The target is a DUF4440 domain-containing protein from Microbacterium testaceum.

Target sequence: MDTEAAWAAERALLRPDVRHDETALRTLLAPDFREFGQSGRAYDRNQMIAALLVSPGEDVPIHLSEQTTLPLGPDTVLLTYLLSHDGRLSRRSSVWRCADGEPRLVFHQGTSVGG

Starting nanobody, numbered sequentially along the chain: EVQLLESGGGLVQAGDSLRLSCAASGRTSSSGAMGWFRQAPGKEREFVAAIRKITGLTYYADSVKGRFTISRDNAKNTVYLQMNSLKPEDTAIYYCAAGTKISGSRLPIQESYDYWGQGTQVTVSS

All structures and binding outcomes here are computer predictions, not measurements.

The first candidate carried Lys53Arg in CDR2 and Gly104Lys in CDR3. Lys53 had no steady contact, while Gly104 made a backbone-to-backbone hydrogen bond with target Asp100. The candidate ranked better and became the parent sequence. Arg53 remained unengaged, but Lys104 kept the backbone bond, packed against target Gly101 and formed a salt bridge with target Asp2. Binder Ser103 gained a backbone hydrogen bond to target Glu102, while binder Arg52 lost its salt bridge to that residue. A long cationic side chain on this acidic patch probably explained the gain.

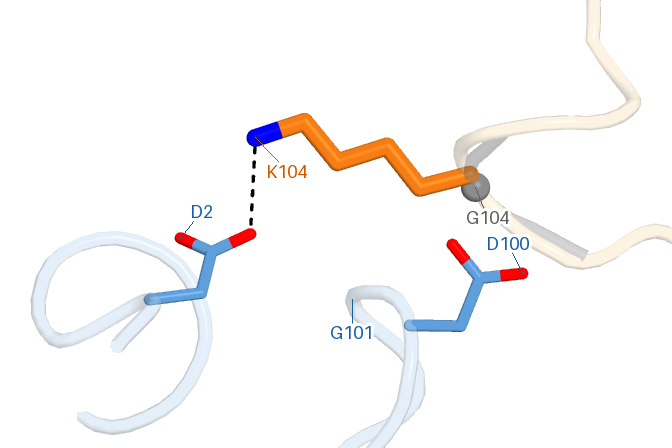
Gly104Lys beside target Asp2, Asp100 and Gly101, with the old side chain gray, the new one orange and target residues blue. These views use one predicted model apiece and draw its polar contacts as dashes; the text counts only contacts that most of the models share.

Ile54Tyr and Ser103Asp came next. Ile54, in CDR2, packed against the target's helical Ala24, Thr27 and Leu28, and its backbone hydrogen-bonded to target Arg15. Ser103 hydrogen-bonded to and rested against target Asp100 and Glu102. Computed binding fell sharply, and no reliable pose emerged. Tyrosine may have been too bulky for the helical patch, and aspartate may have been repelled by the acidic loop.

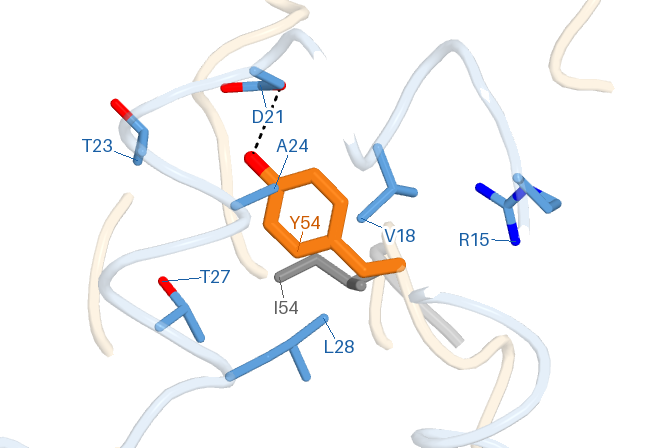
Ile54Tyr with target Arg15, Ala24, Thr27 and Leu28.

Leu57Val altered a CDR2 residue lying against target Glu4, Ala5 and Ala8, and Ile102Tyr altered a CDR3 residue that grazed target Glu102. This candidate ranked worse. Val57 only brushed the alanines, and Tyr102 stayed peripheral. Binder Arg52 gained a hydrogen bond to the backbone of target Gly101, but Lys104 stopped packing there and Ser103 lost its bond to target Glu102. Valine was probably too short to cover the helix.

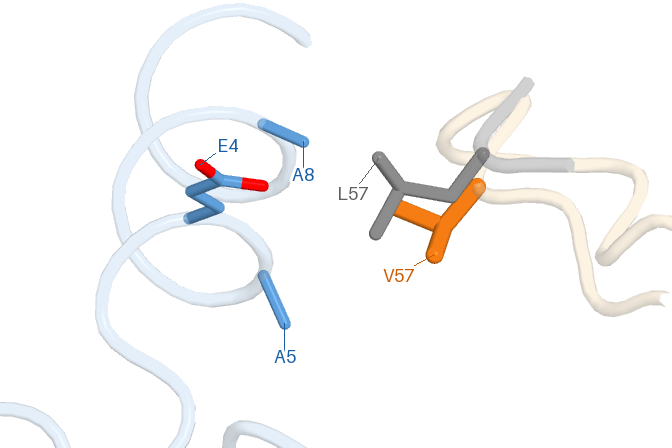
Leu57Val with target Glu4, Ala5 and Ala8.

Arg52Lys was paired with Leu57Arg. Arg52, in CDR2, now only skimmed target Asp100, Gly101 and Glu102, while Leu57 covered the helix around target Ala8. The pair was predicted to bind far more weakly, with no trustworthy pose. Despite the nearby target Glu4, arginine plausibly suited the alanine surface poorly, though either mutation could have contributed.

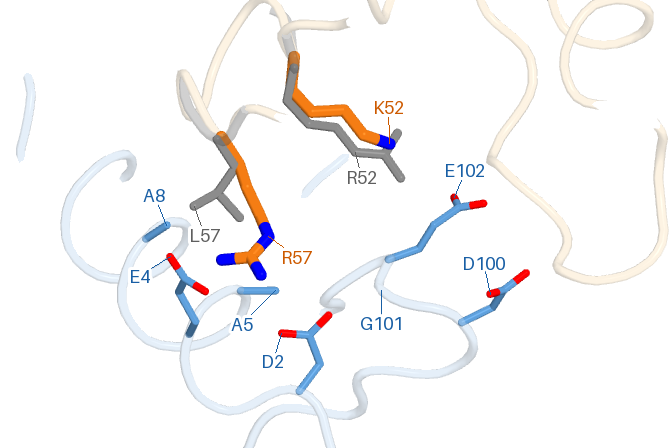
Leu57Arg and Arg52Lys laid onto the parent's pose, with target Glu4, Ala5, Ala8 and Asp100 to Glu102.

Ile54Tyr returned with Ser103Arg, again replacing the isoleucine against target Leu28 and the serine bonded to target Asp100. The candidate ranked far worse and could not be placed with confidence. Opposite charges at binder position 103 had now given the same result, casting suspicion on the shared tyrosine, although both candidates also lacked the serine.

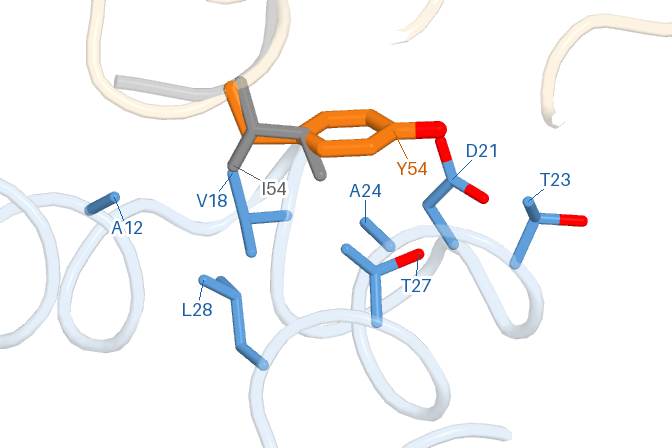
Ile54Tyr with target Ala12, Val18, Ala24, Thr27 and Leu28.

Ile102Val and Ser103Gly shortened neighboring CDR3 residues, the first at the edge of target Glu102, the second bonded to it and to target Asp100. Computed binding went down. Val102 was as marginal as isoleucine, whereas Gly103 lost the hydrogen bonds and packing. The missing serine side chain was the likelier cause.

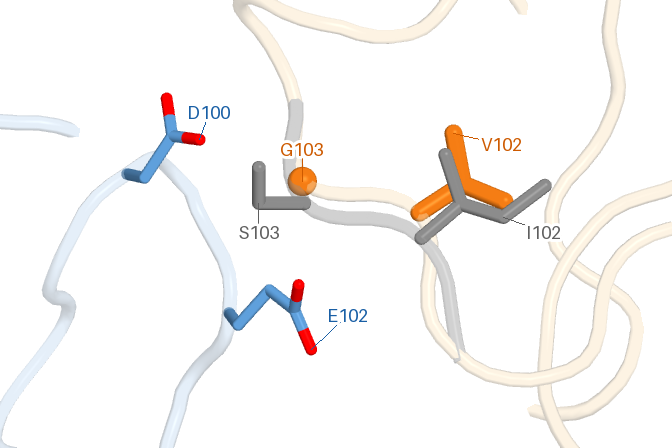
Ser103Gly and Ile102Val with target Asp100 and Glu102.

Lys101Pro and Lys104Ala replaced a CDR3 lysine with no steady contact and the one bridging to target Asp2. They were predicted to destabilize the complex severely, leaving no dependable pose. Alanine could not form the salt bridge, but the starting glycine had allowed a pose without it, so proline may also have distorted the loop.

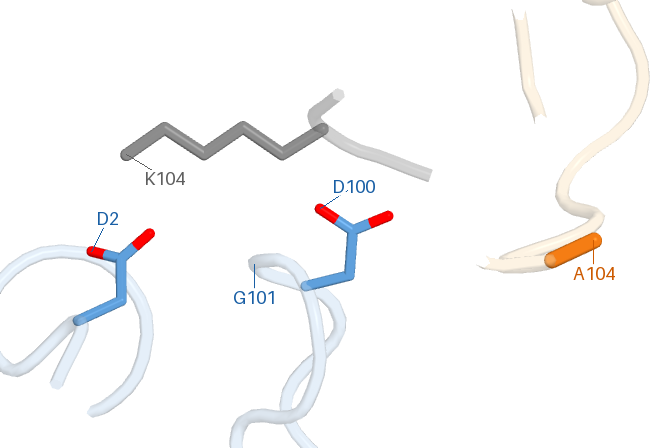
Lys104Ala laid onto the parent's pose, with target Asp2, Asp100 and Gly101.

Ser30Tyr in CDR1 and Ser105Lys in CDR3 each replaced a hydrogen-bonding serine. Ser30 bonded to target Asp21, and Ser105 to target Asp100 through both backbone and side chain. The result ranked worse. Tyr30 found no steady partner, Lys105 scarcely reached target Asp100, and binder Ser103 stopped packing on that aspartate. Positive charge apparently could not substitute for a short, well-placed hydroxyl.

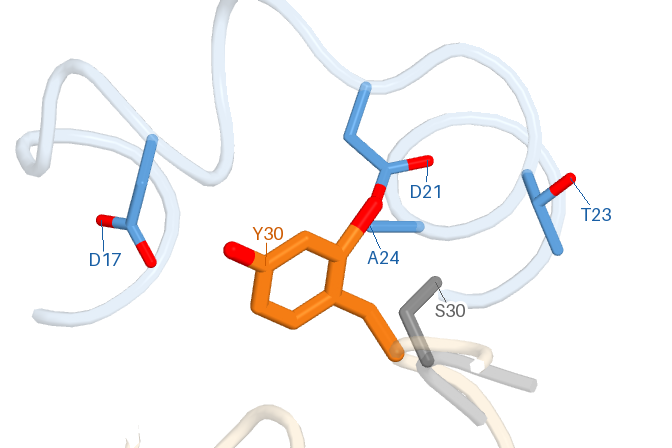
Ser30Tyr with target Asp17, Asp21, Thr23 and Ala24.

Ile54His and Lys101Phe put rings in place of the isoleucine on target Ala24, Thr27 and Leu28 and a lysine without a steady partner. Predicted binding was much weaker, and the pose was uncertain. Polar, flat histidine probably fitted the patch poorly, though an effect of phenylalanine on CDR3 could not be excluded.

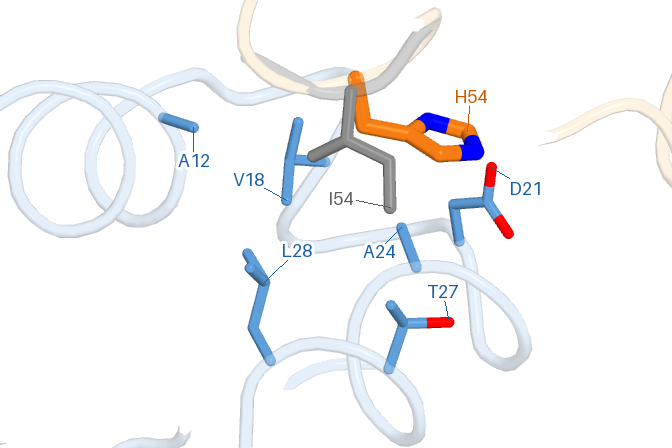
Ile54His laid onto the parent's pose, with target Ala24, Thr27 and Leu28.

Arg52Gly and Ser103Asn both faced the target's Asp100 to Glu102 loop, which the arginine skimmed and the serine bonded to. Computed binding dropped steeply. Gly52 made no steady contact, and Asn103 held only target Glu102. Binder Lys104 and Ser105 lost their backbone bonds to target Asp100, and Lys104 no longer packed on target Gly101. These losses suggested that the CDR3 segment had shifted.

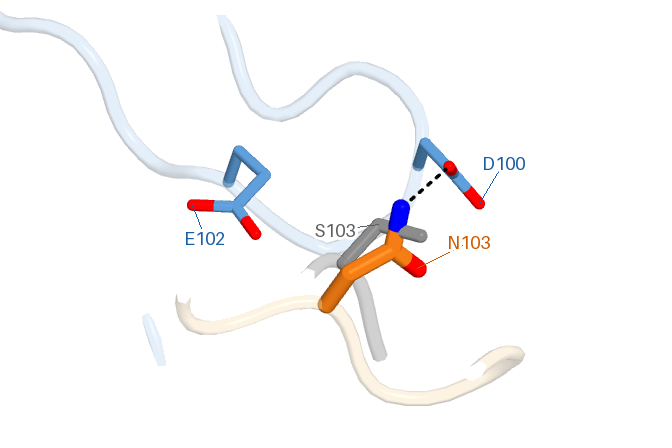
Ser103Asn with target Asp100 and Glu102.

Ser29Gly removed a CDR1 side chain that brushed target Thr23, while Ile54Ala trimmed the one packed against target Ala24, Thr27 and Leu28. The candidate ranked far worse, without a credible pose. Lost hydrophobic packing was the likelier explanation, suggesting that a small side chain served position 54 no better than a ring.

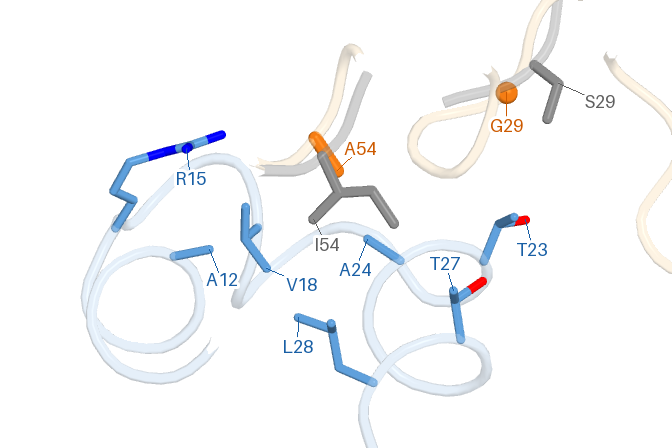
Ile54Ala and Ser29Gly laid onto the parent's pose, with target Thr23, Ala24, Thr27 and Leu28.

Arg52Lys was then combined with Thr58Ala, both in CDR2. Arg52 lay loosely beside the target's acidic loop, and Thr58 had no steady contact. This candidate was predicted to bind more tightly and became the parent sequence. Lys52 formed a salt bridge with target Glu102, Ala58 stayed unengaged, and binder Ser103 gave up its backbone bond to that glutamate. The salt bridge probably helped, although an indirect effect of Ala58 remained possible. The result also pointed to Leu57Arg as the problem in the earlier Lys52 candidate.

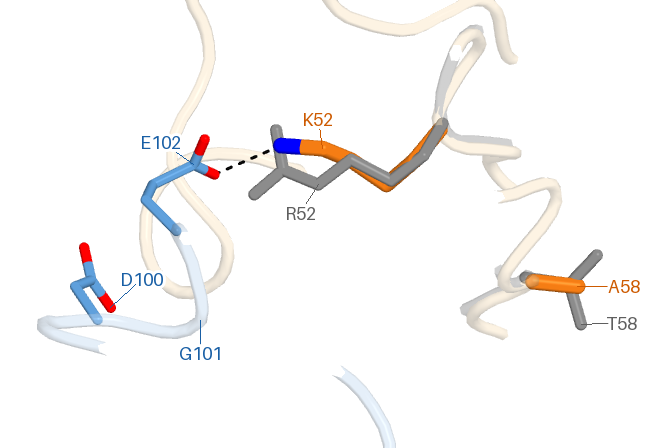
Arg52Lys and Thr58Ala with target Asp100, Gly101 and Glu102.

Ser30Gln and Ser103Leu replaced the serines hydrogen-bonded to target Asp21 and Asp100, respectively. Against the new parent sequence, computed binding went down. Gln30 kept its bond, whereas Leu103 packed on target Asp100 and Glu102 without one. This suggested that packing alone was insufficient at position 103.

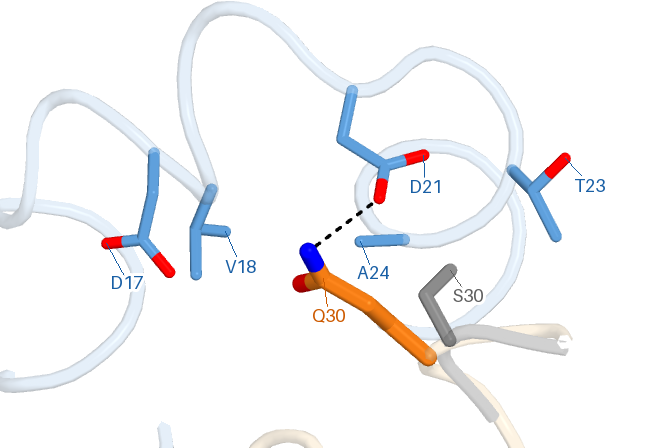
Ser30Gln with target Asp17, Asp21, Thr23 and Ala24.

Thr55Met and Leu57Ser changed CDR2 residues on the same target helix, with Thr55 against Ala8 and Ala9 and Leu57 against Glu4, Ala5 and Ala8. A large destabilization of the complex was predicted, and no convincing pose remained. Methionine may have crowded the helix while serine left it uncovered.

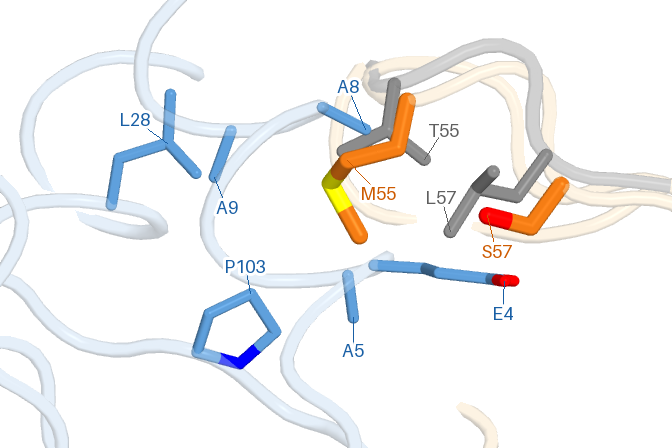
Thr55Met and Leu57Ser with target Glu4, Ala5, Ala8 and Ala9.

Lys104Tyr and Ser105His replaced the lysine paired with target Asp2 and the serine bonded to target Asp100. The candidate ranked far worse. Tyr104 packed on target Gly101 and made a backbone bond to target Glu102, but lost the salt bridge and the bond to target Asp100. His105 made only glancing contact, and binder Ser103 lost its packing on that aspartate. The rings apparently could not sustain the polar network.

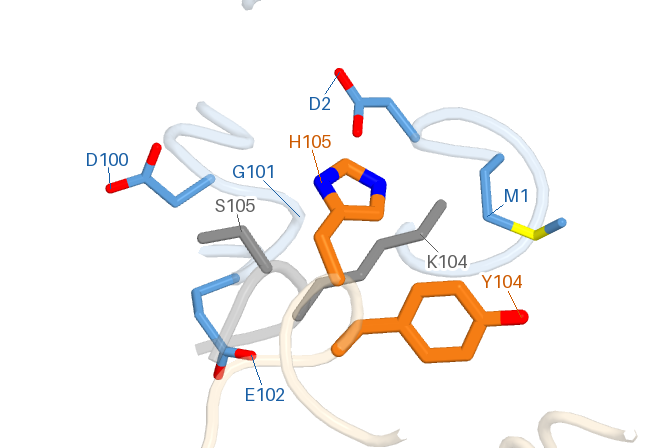
Lys104Tyr and Ser105His with target Asp2, Asp100, Gly101 and Glu102.

Lys104Arg and Ser105Gly changed the same residues, the partners of target Asp2 and Asp100. Weaker binding was predicted. Arg104 retained the salt bridge, but its backbone bonded to target Glu102 instead of Asp100. Gly105 had no steady contact, and binder Ser103 also let go of target Asp100. Preserving the charge therefore seemed insufficient once the hold on that aspartate was gone.

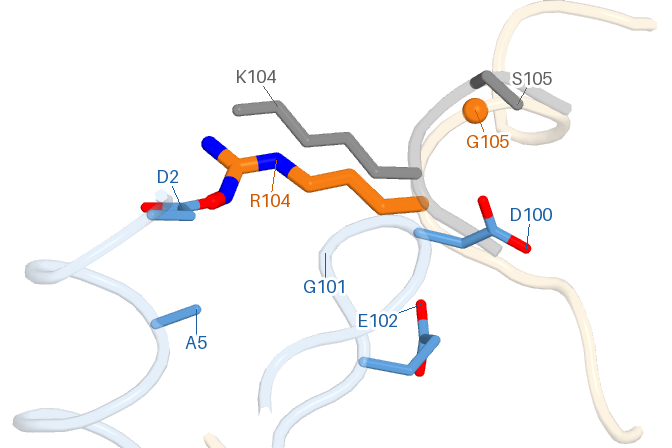
Lys104Arg and Ser105Gly with target Asp2, Asp100 and Glu102.

Leu57Arg and Ser103His replaced the leucine on the target's Glu4 to Ala8 helix and the serine bonded to target Asp100. Computed binding fell a long way, and the nanobody had no reliable placement. Both contact patches may have been disturbed, so neither mutation could be singled out.

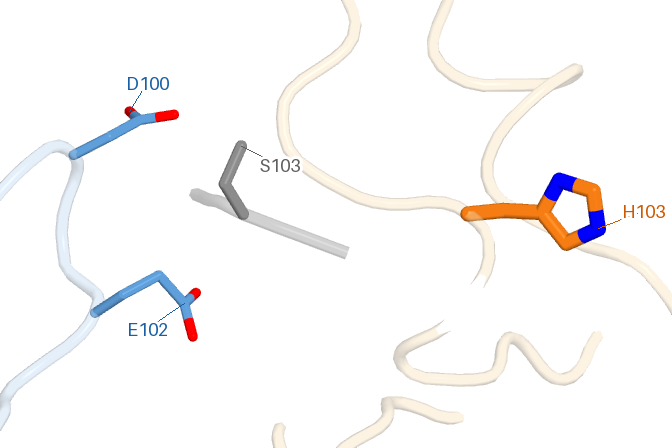
Ser103His laid onto the parent's pose, with target Asp100 and Glu102.

Thr55Asn and Leu57Phe altered the residues packed around target Ala5, Ala8 and Ala9. This candidate ranked far worse and gave no dependable pose. Asparagine lacks threonine's methyl group, and phenylalanine may have been too large and rigid, so hydrophobicity without the matching shape seemed inadequate.

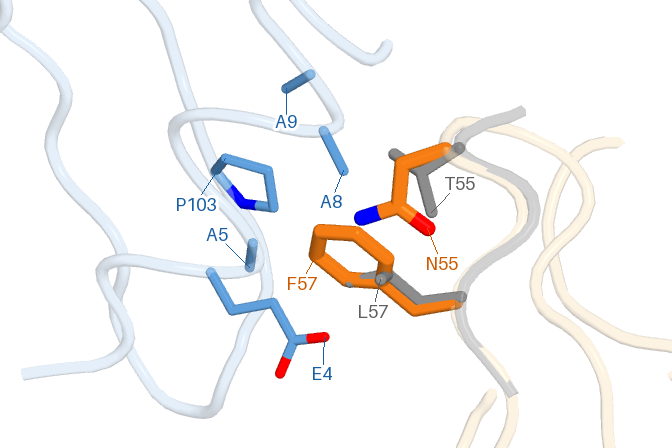
Leu57Phe and Thr55Asn with target Glu4, Ala5, Ala8 and Ala9.

The best design carried Arg52Lys, Lys53Arg, Thr58Ala and Gly104Lys. It ranked far better than the starting nanobody, and its predicted interface was moderately confident.

Final sequence: EVQLLESGGGLVQAGDSLRLSCAASGRTSSSGAMGWFRQAPGKEREFVAAIKRITGLAYYADSVKGRFTISRDNAKNTVYLQMNSLKPEDTAIYYCAAGTKISKSRLPIQESYDYWGQGTQVTVSS

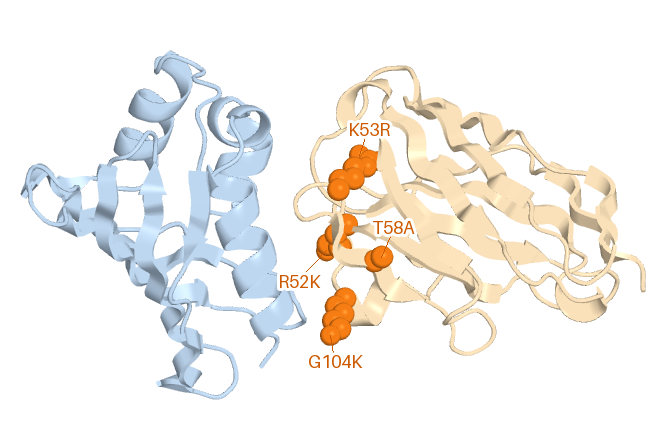
The final complex, with the target pale blue, the binder pale orange and the side chains that differ from the start as orange spheres.

On the target's helices, the predictions favored branched side chains of modest size: binder Ile54 against Ala24, Thr27 and Leu28, with its backbone bonded to Arg15, and binder Thr55 and Leu57 against Glu4, Ala5, Ala8 and Ala9. Every candidate that changed these positions ranked lower, whether the replacement was smaller, aromatic or charged, although each also carried a second mutation.

On the target's acidic loops, the predictions favored binder Lys52 facing Glu102 and Lys104 facing Asp2, with Ser103, Ser105 and the backbone of residue 104 holding Asp100. Candidates that swapped those serines for glycine or anything larger fared worse, even with added positive charge. Binder position 30 appeared to suit a hydrogen-bond donor for target Asp21. Framework Arg72 sat close to target Arg15, a possible repulsion that went untested. Overall, the predictions favored pairing lysines with the target's carboxylates while avoiding any disturbance to the CDR2 packing or the hydrogen bonds around target Asp100.